# Nanobody variants against a Faecalibacterium helix-turn-helix protein

Target, a helix-turn-helix protein from Faecalibacterium: MNFNIKKAKCALVRSGKTQVQLSRELILSRPCISRAMNGGSITNNTARRIASALGVTEESLLEDGKEY

Starting nanobody, numbered sequentially rather than by an antibody scheme: EVQLQESGGGLVQAGGSLRLSCAASGSTSSIILYGWYRQAPGKQREVVAVIGSRGSTNYVDSVKGRFTISRDNAKNTVYLQMNSLKPEDTAVYYCNVELRGPSEPQEWGKGTLVTVSS

A model of the two together, with the target as the first chain:
């Protein structure tokens, strides 16, 4: 699944965390966090963990309603 | 400032257990993440376990199911329970905290040696 870039970056700013801090908290590589924040493909589990660490739902970070 | 004091290291036989403690003092309200890291001779320091301010925990794969990180908020103390120890767990273990702030400030303990004999 892929995050919407604007929504993800807004959630990161509101969380007060950096990508490095998120990487450390989740024990995920910095490329993995960067890929997620830039709309790259991530697993459902990774998306859920990032959303939880940012204090939001994963649904709030996704593109509106389009599935292909 | 935050100061960190580790304890609990030592020599143990493979299959044994140890419990590490890290007491934090000073401006502890600024702490957003506690962690345990380790460094074996000739290797880079690596993360072992972290615990967030809301109690969420994460572990490196090599210790999952064997190590447990926990904290006592009243004592500002974080623990690492290490079970089923292996010789490859031999390292200096460091307590780490991340502090609130844009510079991503961190504080480190001095480390405690864990030696696991076969």

All structures and binding outcomes described here were predicted by computation, and none was measured.

## E98R and E104V

The first candidate replaced two glutamates in the binder's CDR3. E98 had formed a salt bridge with target R24 and rested against it, while E104 had hydrogen-bonded to target T18 and lain against T18, V20 and Q21.

Together, the substitutions were predicted to strongly disfavor binding. No reliable bound arrangement emerged, and the starting design remained the incumbent. An arginine facing target R24 would plausibly be repelled, and valine cannot keep a side-chain hydrogen bond, but the two effects could not be separated.

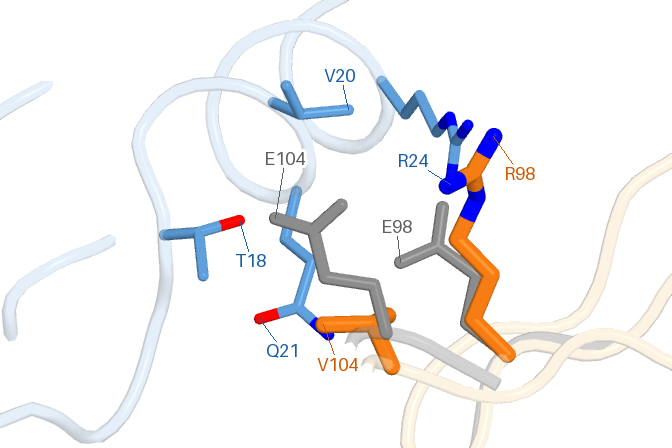
E98R and E104V overlaid on the incumbent's pose, with old side chains in gray, new ones in orange, and target T18, V20, Q21 and R24 in blue. The close-ups each come from a single predicted structure, whose polar contacts are dashed; a bond that most other predictions lack is treated as absent in the text.

## T28I

Binder T28, in CDR1, had no consistent contact with the target. Predicted binding after T28I was about the same. The isoleucine also made no lasting contact, which probably explained the indifference, and it was not carried forward.

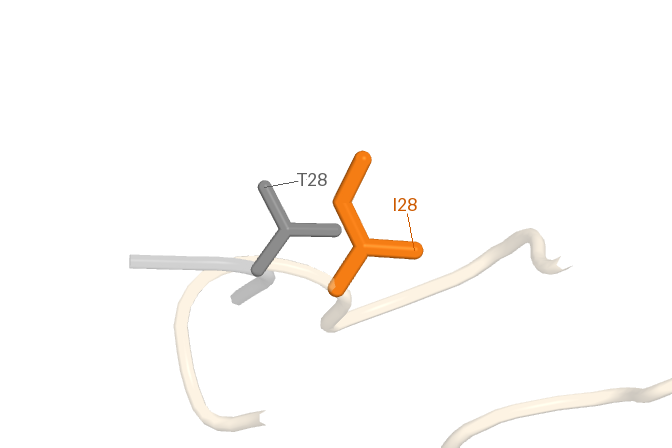
T28I, with no target residue near enough to be drawn.

## L33Q

This substitution put glutamine in place of CDR1 residue L33, which had rested against R24 and E25 on a target helix.

Carrying L33Q, the binder was severely impaired in modelled binding relative to the incumbent, and it could not be placed with confidence. Although both target residues are charged, their side chains have hydrocarbon stems, which leucine probably covered better than a polar amide could.

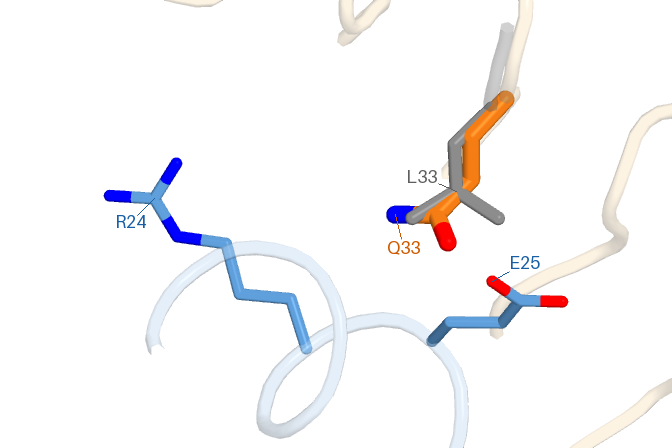
L33Q superimposed on the incumbent's pose beside target R24 and E25.

## N58L

Binder N58, in CDR2, had hydrogen-bonded to target R49 and to the backbone of target E25, while also touching L26 and I27.

Predicted binding strength for the N58L variant was far lower than for the incumbent, with no dependable model of the complex. Leucine is close to asparagine in size but its side chain cannot form hydrogen bonds, so the loss of those polar links was the likely cause.

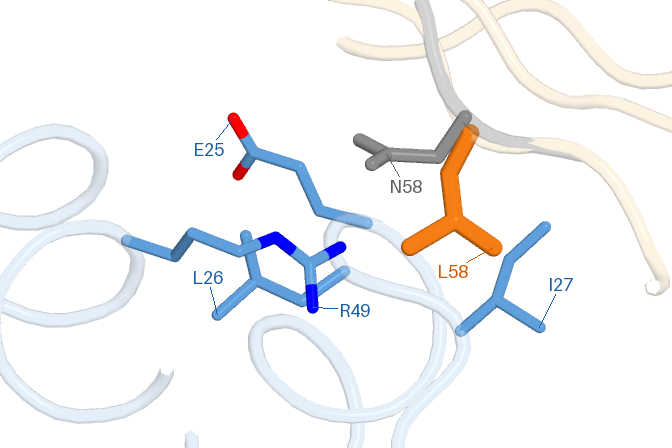
N58L overlaid on the incumbent's pose with target E25, L26, I27 and R49.

## V50D and G101L

In the binder's CDR2, V50 had sat against target E25 and I27. In its CDR3, G101 had only grazed target Q21.

The binder with V50D and G101L was a much weaker predicted hit than the incumbent, and its position on the target was unresolved. Aspartate would bring a negative charge next to an acidic and a hydrophobic residue, a plausible mismatch, though replacing a flexible loop glycine may also have contributed.

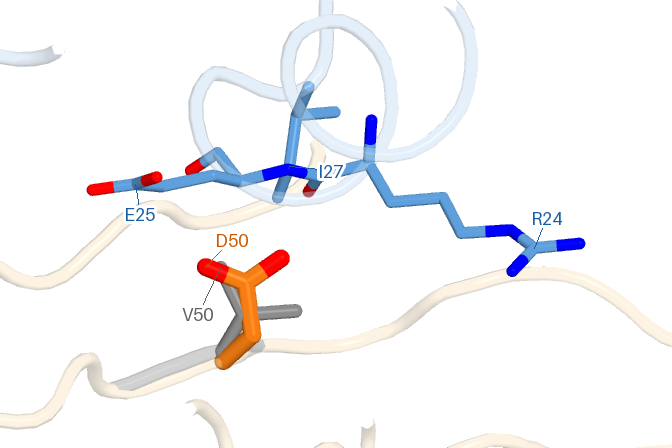
V50D set onto the incumbent's pose near target R24, E25 and I27.

## V50Y

Here binder V50 alone was changed, offering an aromatic ring where valine had met target E25 and I27.

V50Y heavily disfavored binding in the prediction, and no trustworthy complex was obtained. Tyrosine is much larger than valine, and the space between binder and target may have been too tight for it.

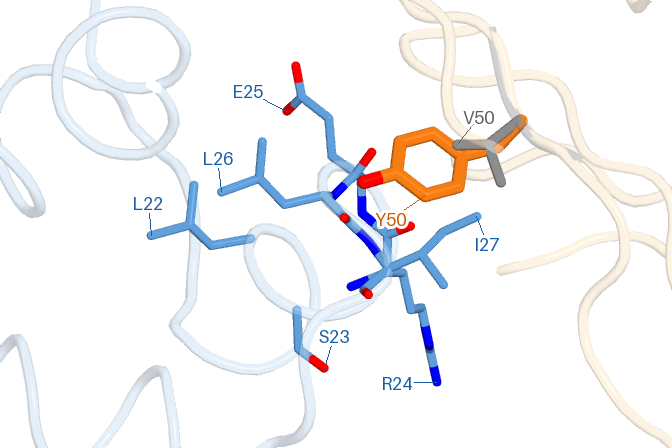
V50Y overlaid on the incumbent's pose with target L22, S23, R24, E25, L26 and I27.

## S56R and Y59W

Both substitutions enlarged binder CDR2 residues at the edge of the interface. S56 had brushed target E25, and Y59 had brushed target I27.

Computed binding after the pair was far weaker, without a credible bound structure. The faint original contacts did not explain so large a loss. Added bulk may have crowded the interface or disturbed CDR2, but neither substitution was tested alone.

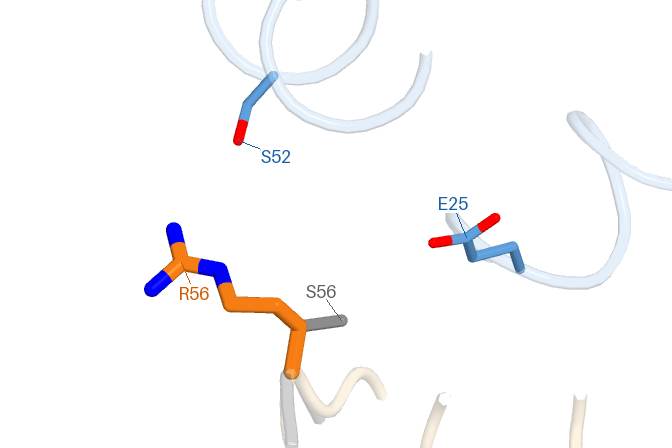
S56R superimposed on the incumbent's pose with target residues E25 and S52.

## G52T and E104D

Binder G52, in CDR2, had made no persistent contact. Binder E104, shortened here by one methylene group, had hydrogen-bonded to target T18 and leaned on T18, V20 and Q21.

Carrying G52T and E104D, the binder showed improved predicted binding and became the incumbent. T52 now rested against target E25. D104 kept the bond to target T18, added one to Q21 and packed only against Q21. Elsewhere, binder E98 gained a hydrogen bond to target Q21 and lost its packing against R24, which binder Q106 now touched. Either the extra CDR2 surface or the rearranged CDR3 contacts could have produced the gain.

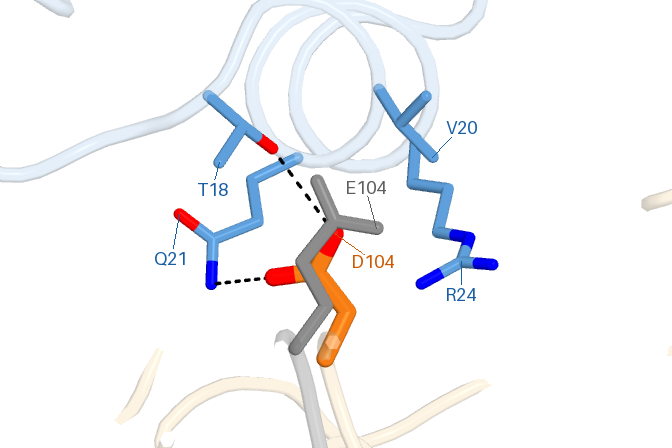
E104D with target T18, V20, Q21 and R24.

## D104S

The next candidate put serine in place of binder D104, which had hydrogen-bonded to target T18 and Q21 and lain against Q21.

Modelled binding strength for D104S was higher than for the incumbent, so the substitution was carried forward. S104 retained a hydrogen bond to target Q21 and made a backbone hydrogen bond with target R24. A small, neutral, polar side chain may have let CDR3 settle more comfortably against the helix.

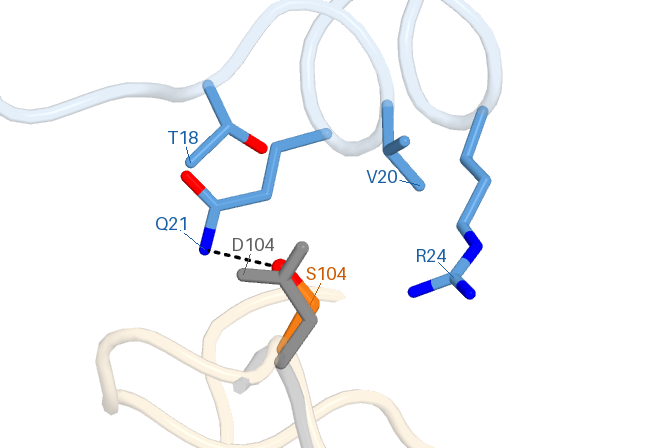
D104S alongside target T18, V20, Q21 and R24.

## V50M

Methionine, hydrophobic but longer and unbranched, replaced binder V50 at its contact with target E25 and I27.

The V50M binder was predicted to be a much weaker hit than the incumbent, and it had no well-defined placement. Since aspartate and tyrosine had also appeared in poor candidates, hydrophobicity alone seemed insufficient. Valine's compact, branched shape probably mattered too.

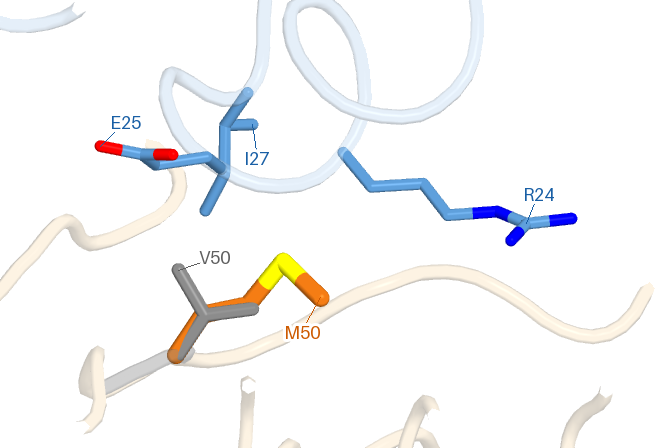
V50M overlaid on the incumbent's pose near target R24, E25 and I27.

## E98W

In the incumbent, binder E98 formed a salt bridge with target R24 and a hydrogen bond with target Q21. Replacing it with tryptophan was computed to strongly disfavor binding.

W98 lay against target V20 and R24, and binder N58 gained packing on target E25, but both polar links at position 98 disappeared. Binder S104 also lost its bonds to target Q21 and R24, and binder Q106 lost its packing on R24. The large ring appeared to gain surface contact at the expense of the surrounding CDR3 network.

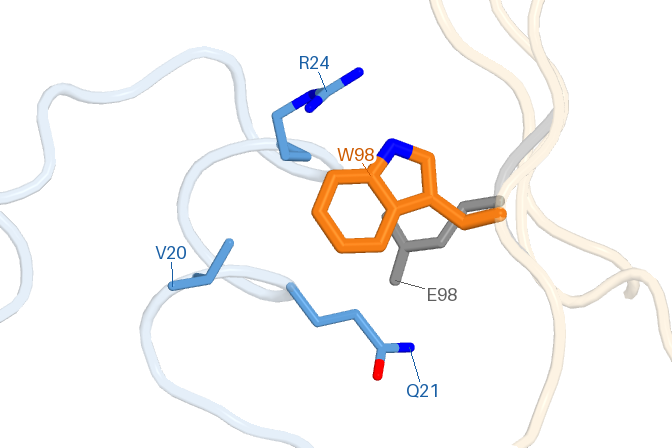
E98W with target V20, Q21 and R24.

## S53N and S104D

This candidate changed binder S53, a CDR2 residue without a stable target contact, and restored aspartate at 104, where serine had bonded to target Q21 and, through the backbone, R24.

Expected binding after S53N and S104D was weaker. N53 remained out of regular contact, while D104 touched and hydrogen-bonded to target Q21 but lacked the bond to R24. That agreed with the earlier direct comparison favoring serine, although an effect of S53N could not be excluded.

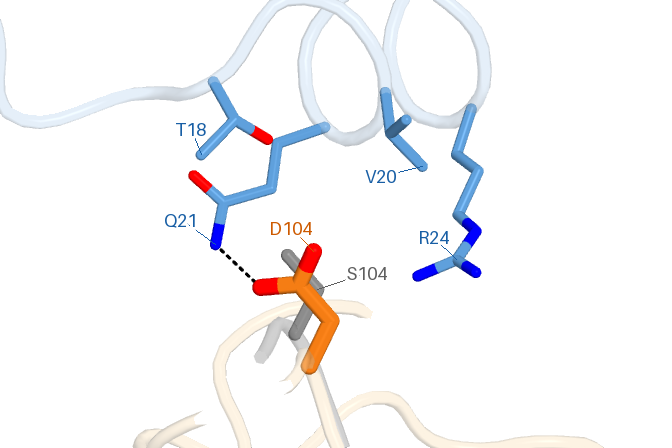
S104D beside target T18, V20, Q21 and R24.

## Y59I and S104W

Binder Y59 had only skimmed target I27, whereas binder S104 had held hydrogen bonds with target Q21 and R24.

With Y59I and S104W, the binder was greatly impaired in predicted binding compared with the incumbent. I59 still skimmed target I27, and W104 rested on target T18 and Q21 without either of serine's bonds. The contacts pointed toward position 104, but the paired test could not establish that.

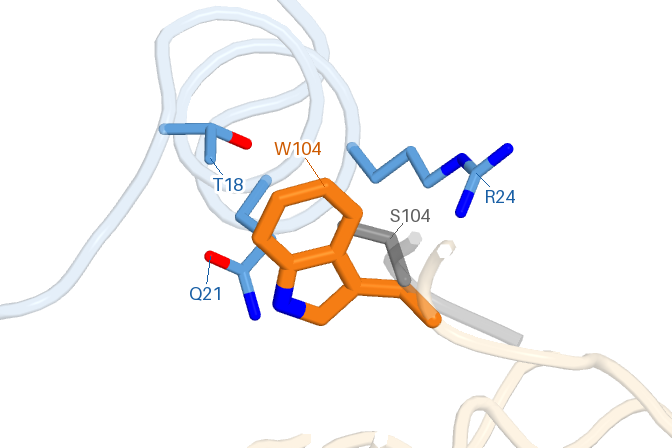
S104W with target T18, Q21 and R24.

## E98T

Threonine shortened and neutralized binder position 98, where glutamate had hydrogen-bonded to target Q21 and formed the salt bridge with target R24.

Computed binding strength for E98T exceeded that of the incumbent, and this candidate took its place. T98 hydrogen-bonded to target R24. Binder I32 came against target Q21, while binder S104 gained contact with target V20 and gave up its bond to Q21. The smaller residue may have allowed neighboring side chains to fit better while keeping a polar partner for the arginine.

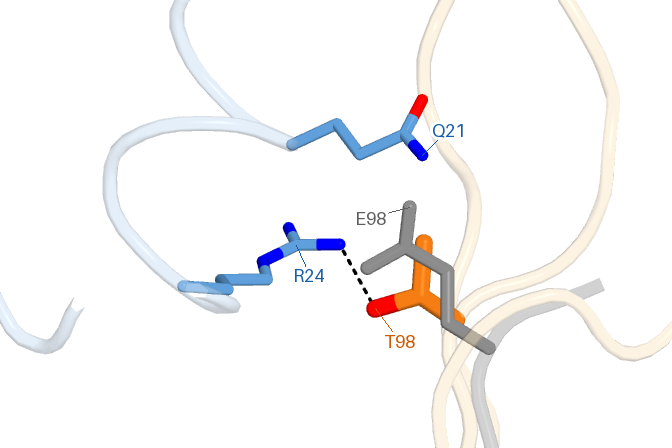
E98T with target Q21 and R24.

## T98I

Isoleucine kept the branched shape of binder T98, which had hydrogen-bonded to target R24, but removed its hydroxyl.

The binder with T98I was a weaker modelled hit than the incumbent. I98 made only glancing contact with target Q21 and R24. That arginine instead hydrogen-bonded to binder Y37 and Q106, losing its backbone bond with S104 and its packing with Q106. The new bonds apparently did not make up for the arrangement that the hydroxyl had supported.

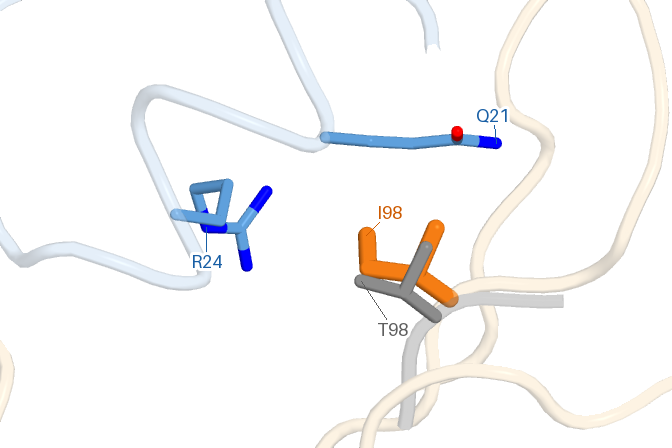
T98I next to target Q21 and R24.

## V50Q and N58E

Two binder CDR2 residues changed together. V50 had contacted target E25 and I27, and N58 had touched target L26 and I27 while bonding to R49 and the E25 backbone.

The pair was predicted to sharply disfavor binding and yielded no convincing complex. Glutamate might attract target R49, but it cannot donate a hydrogen bond to a backbone carbonyl, and glutamine is longer and more polar than valine. Either substitution could have been responsible.

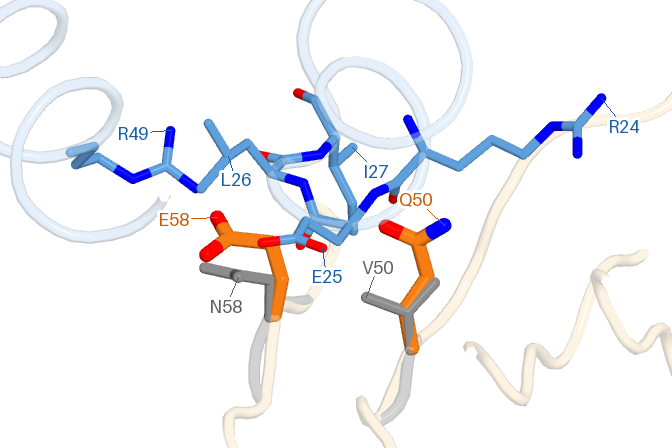
V50Q and N58E overlaid on the incumbent's pose with target R24, E25, L26, I27 and R49.

## T98D

This substitution returned a negative charge to binder position 98, where threonine had hydrogen-bonded to target R24.

Predicted binding after T98D was weaker. Yet D98 formed a salt bridge with target R24, and target Q21 gained a backbone hydrogen bond with binder L99 and contact with binder S104. These contacts did not account for the decline. One possibility was that stripping water from a carboxylate cost more than the salt bridge returned, which would also fit threonine's advantage over glutamate.

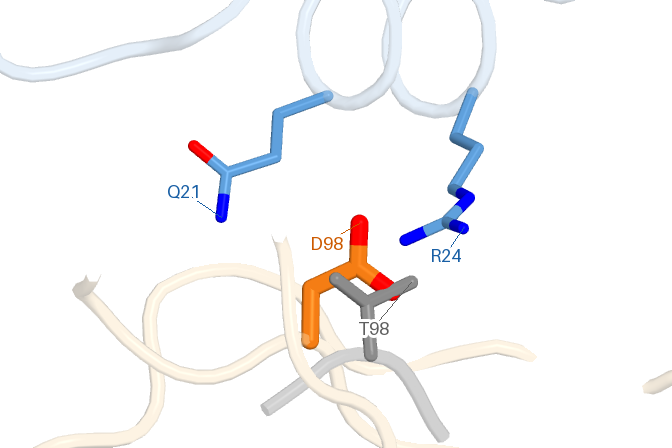
T98D with target Q21 and R24.

## S104L and P105K

In the incumbent, binder S104 hydrogen-bonded to target T18, touched V20 and made a backbone bond with R24. Its CDR3 neighbor P105 had only marginal contact with target R24.

Carrying S104L and P105K, the binder was far poorer in expected binding than the incumbent, and no bound geometry could be assigned reliably. Leucine removed a hydroxyl and added bulk, while lysine removed proline's backbone restraint and brought a positive charge near an arginine. Any of these changes might have unsettled the loop.

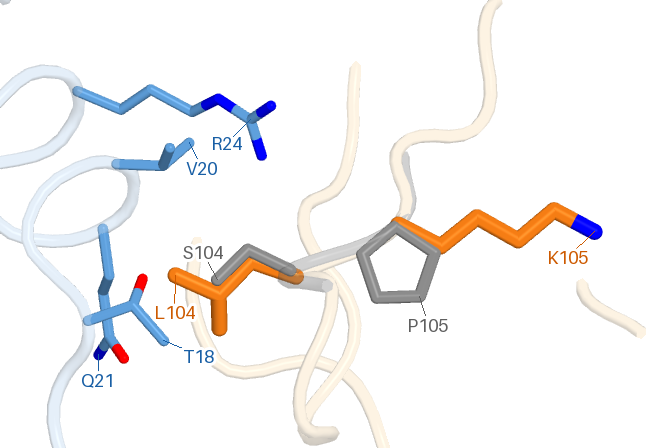
S104L and P105K superimposed on the incumbent's pose with target T18, V20, Q21 and R24.

## The design with G52T, E98T and E104S

The best design overall was the incumbent established by E98T: EVQLQESGGGLVQAGGSLRLSCAASGSTSSIILYGWYRQAPGKQREVVAVITSRGSTNYVDSVKGRFTISRDNAKNTVYLQMNSLKPEDTAVYYCNVTLRGPSSPQEWGKGTLVTVSS

It differed from the start by G52T, E98T and E104S, the last reached by way of aspartate. Its predicted binding was far better than that of the starting nanobody, although the modelled interface was only moderately confident.

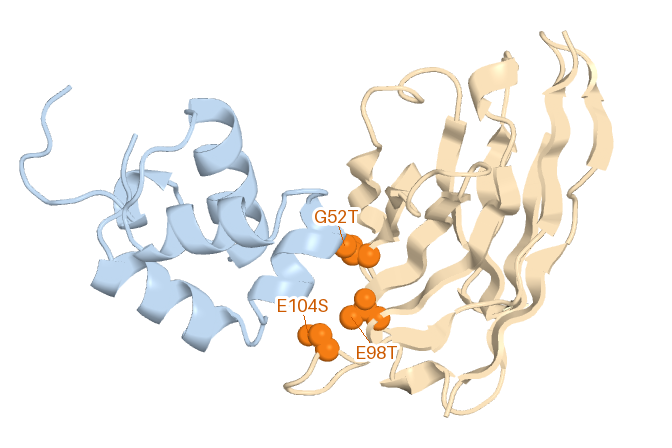
The whole final complex, with the target in pale blue, the binder in pale orange and the side chains that differ from the start as orange spheres.

## What the predictions favored against this target

The modelled site centered on the target's helical residues V20, Q21, R24, E25 and L26, flanked by loop residues T18 and I27 and joined by helical R49. Around target R24 to I27, the predictions favored closely fitting hydrophobic side chains, namely binder L33 and V50, accompanied by framework V47, which was never varied. They also favored asparagine at binder position 58, whose amide could engage both the target E25 backbone and R49. Binder T52 added contact with target E25, though its benefit was never isolated.

Around target T18 to R24, the predictions favored small, neutral hydroxyl residues in CDR3. Threonine at binder position 98 outranked both acidic residues despite their salt bridges, and serine at 104 outranked aspartate. Binder I32 and Q106 supported these by lying against target Q21 and R24, respectively.

The substitutions to avoid, on single-change evidence, were glutamine at binder position 33, larger residues at 50, leucine at 58, and hydrophobic or acidic replacements for threonine at 98. Polar residues at 50, glutamate at 58, added bulk at 56 and 59, hydrophobic residues at 104 and positive charges near target R24 also accompanied large predicted losses, but only in paired substitutions, so those cautions were less certain.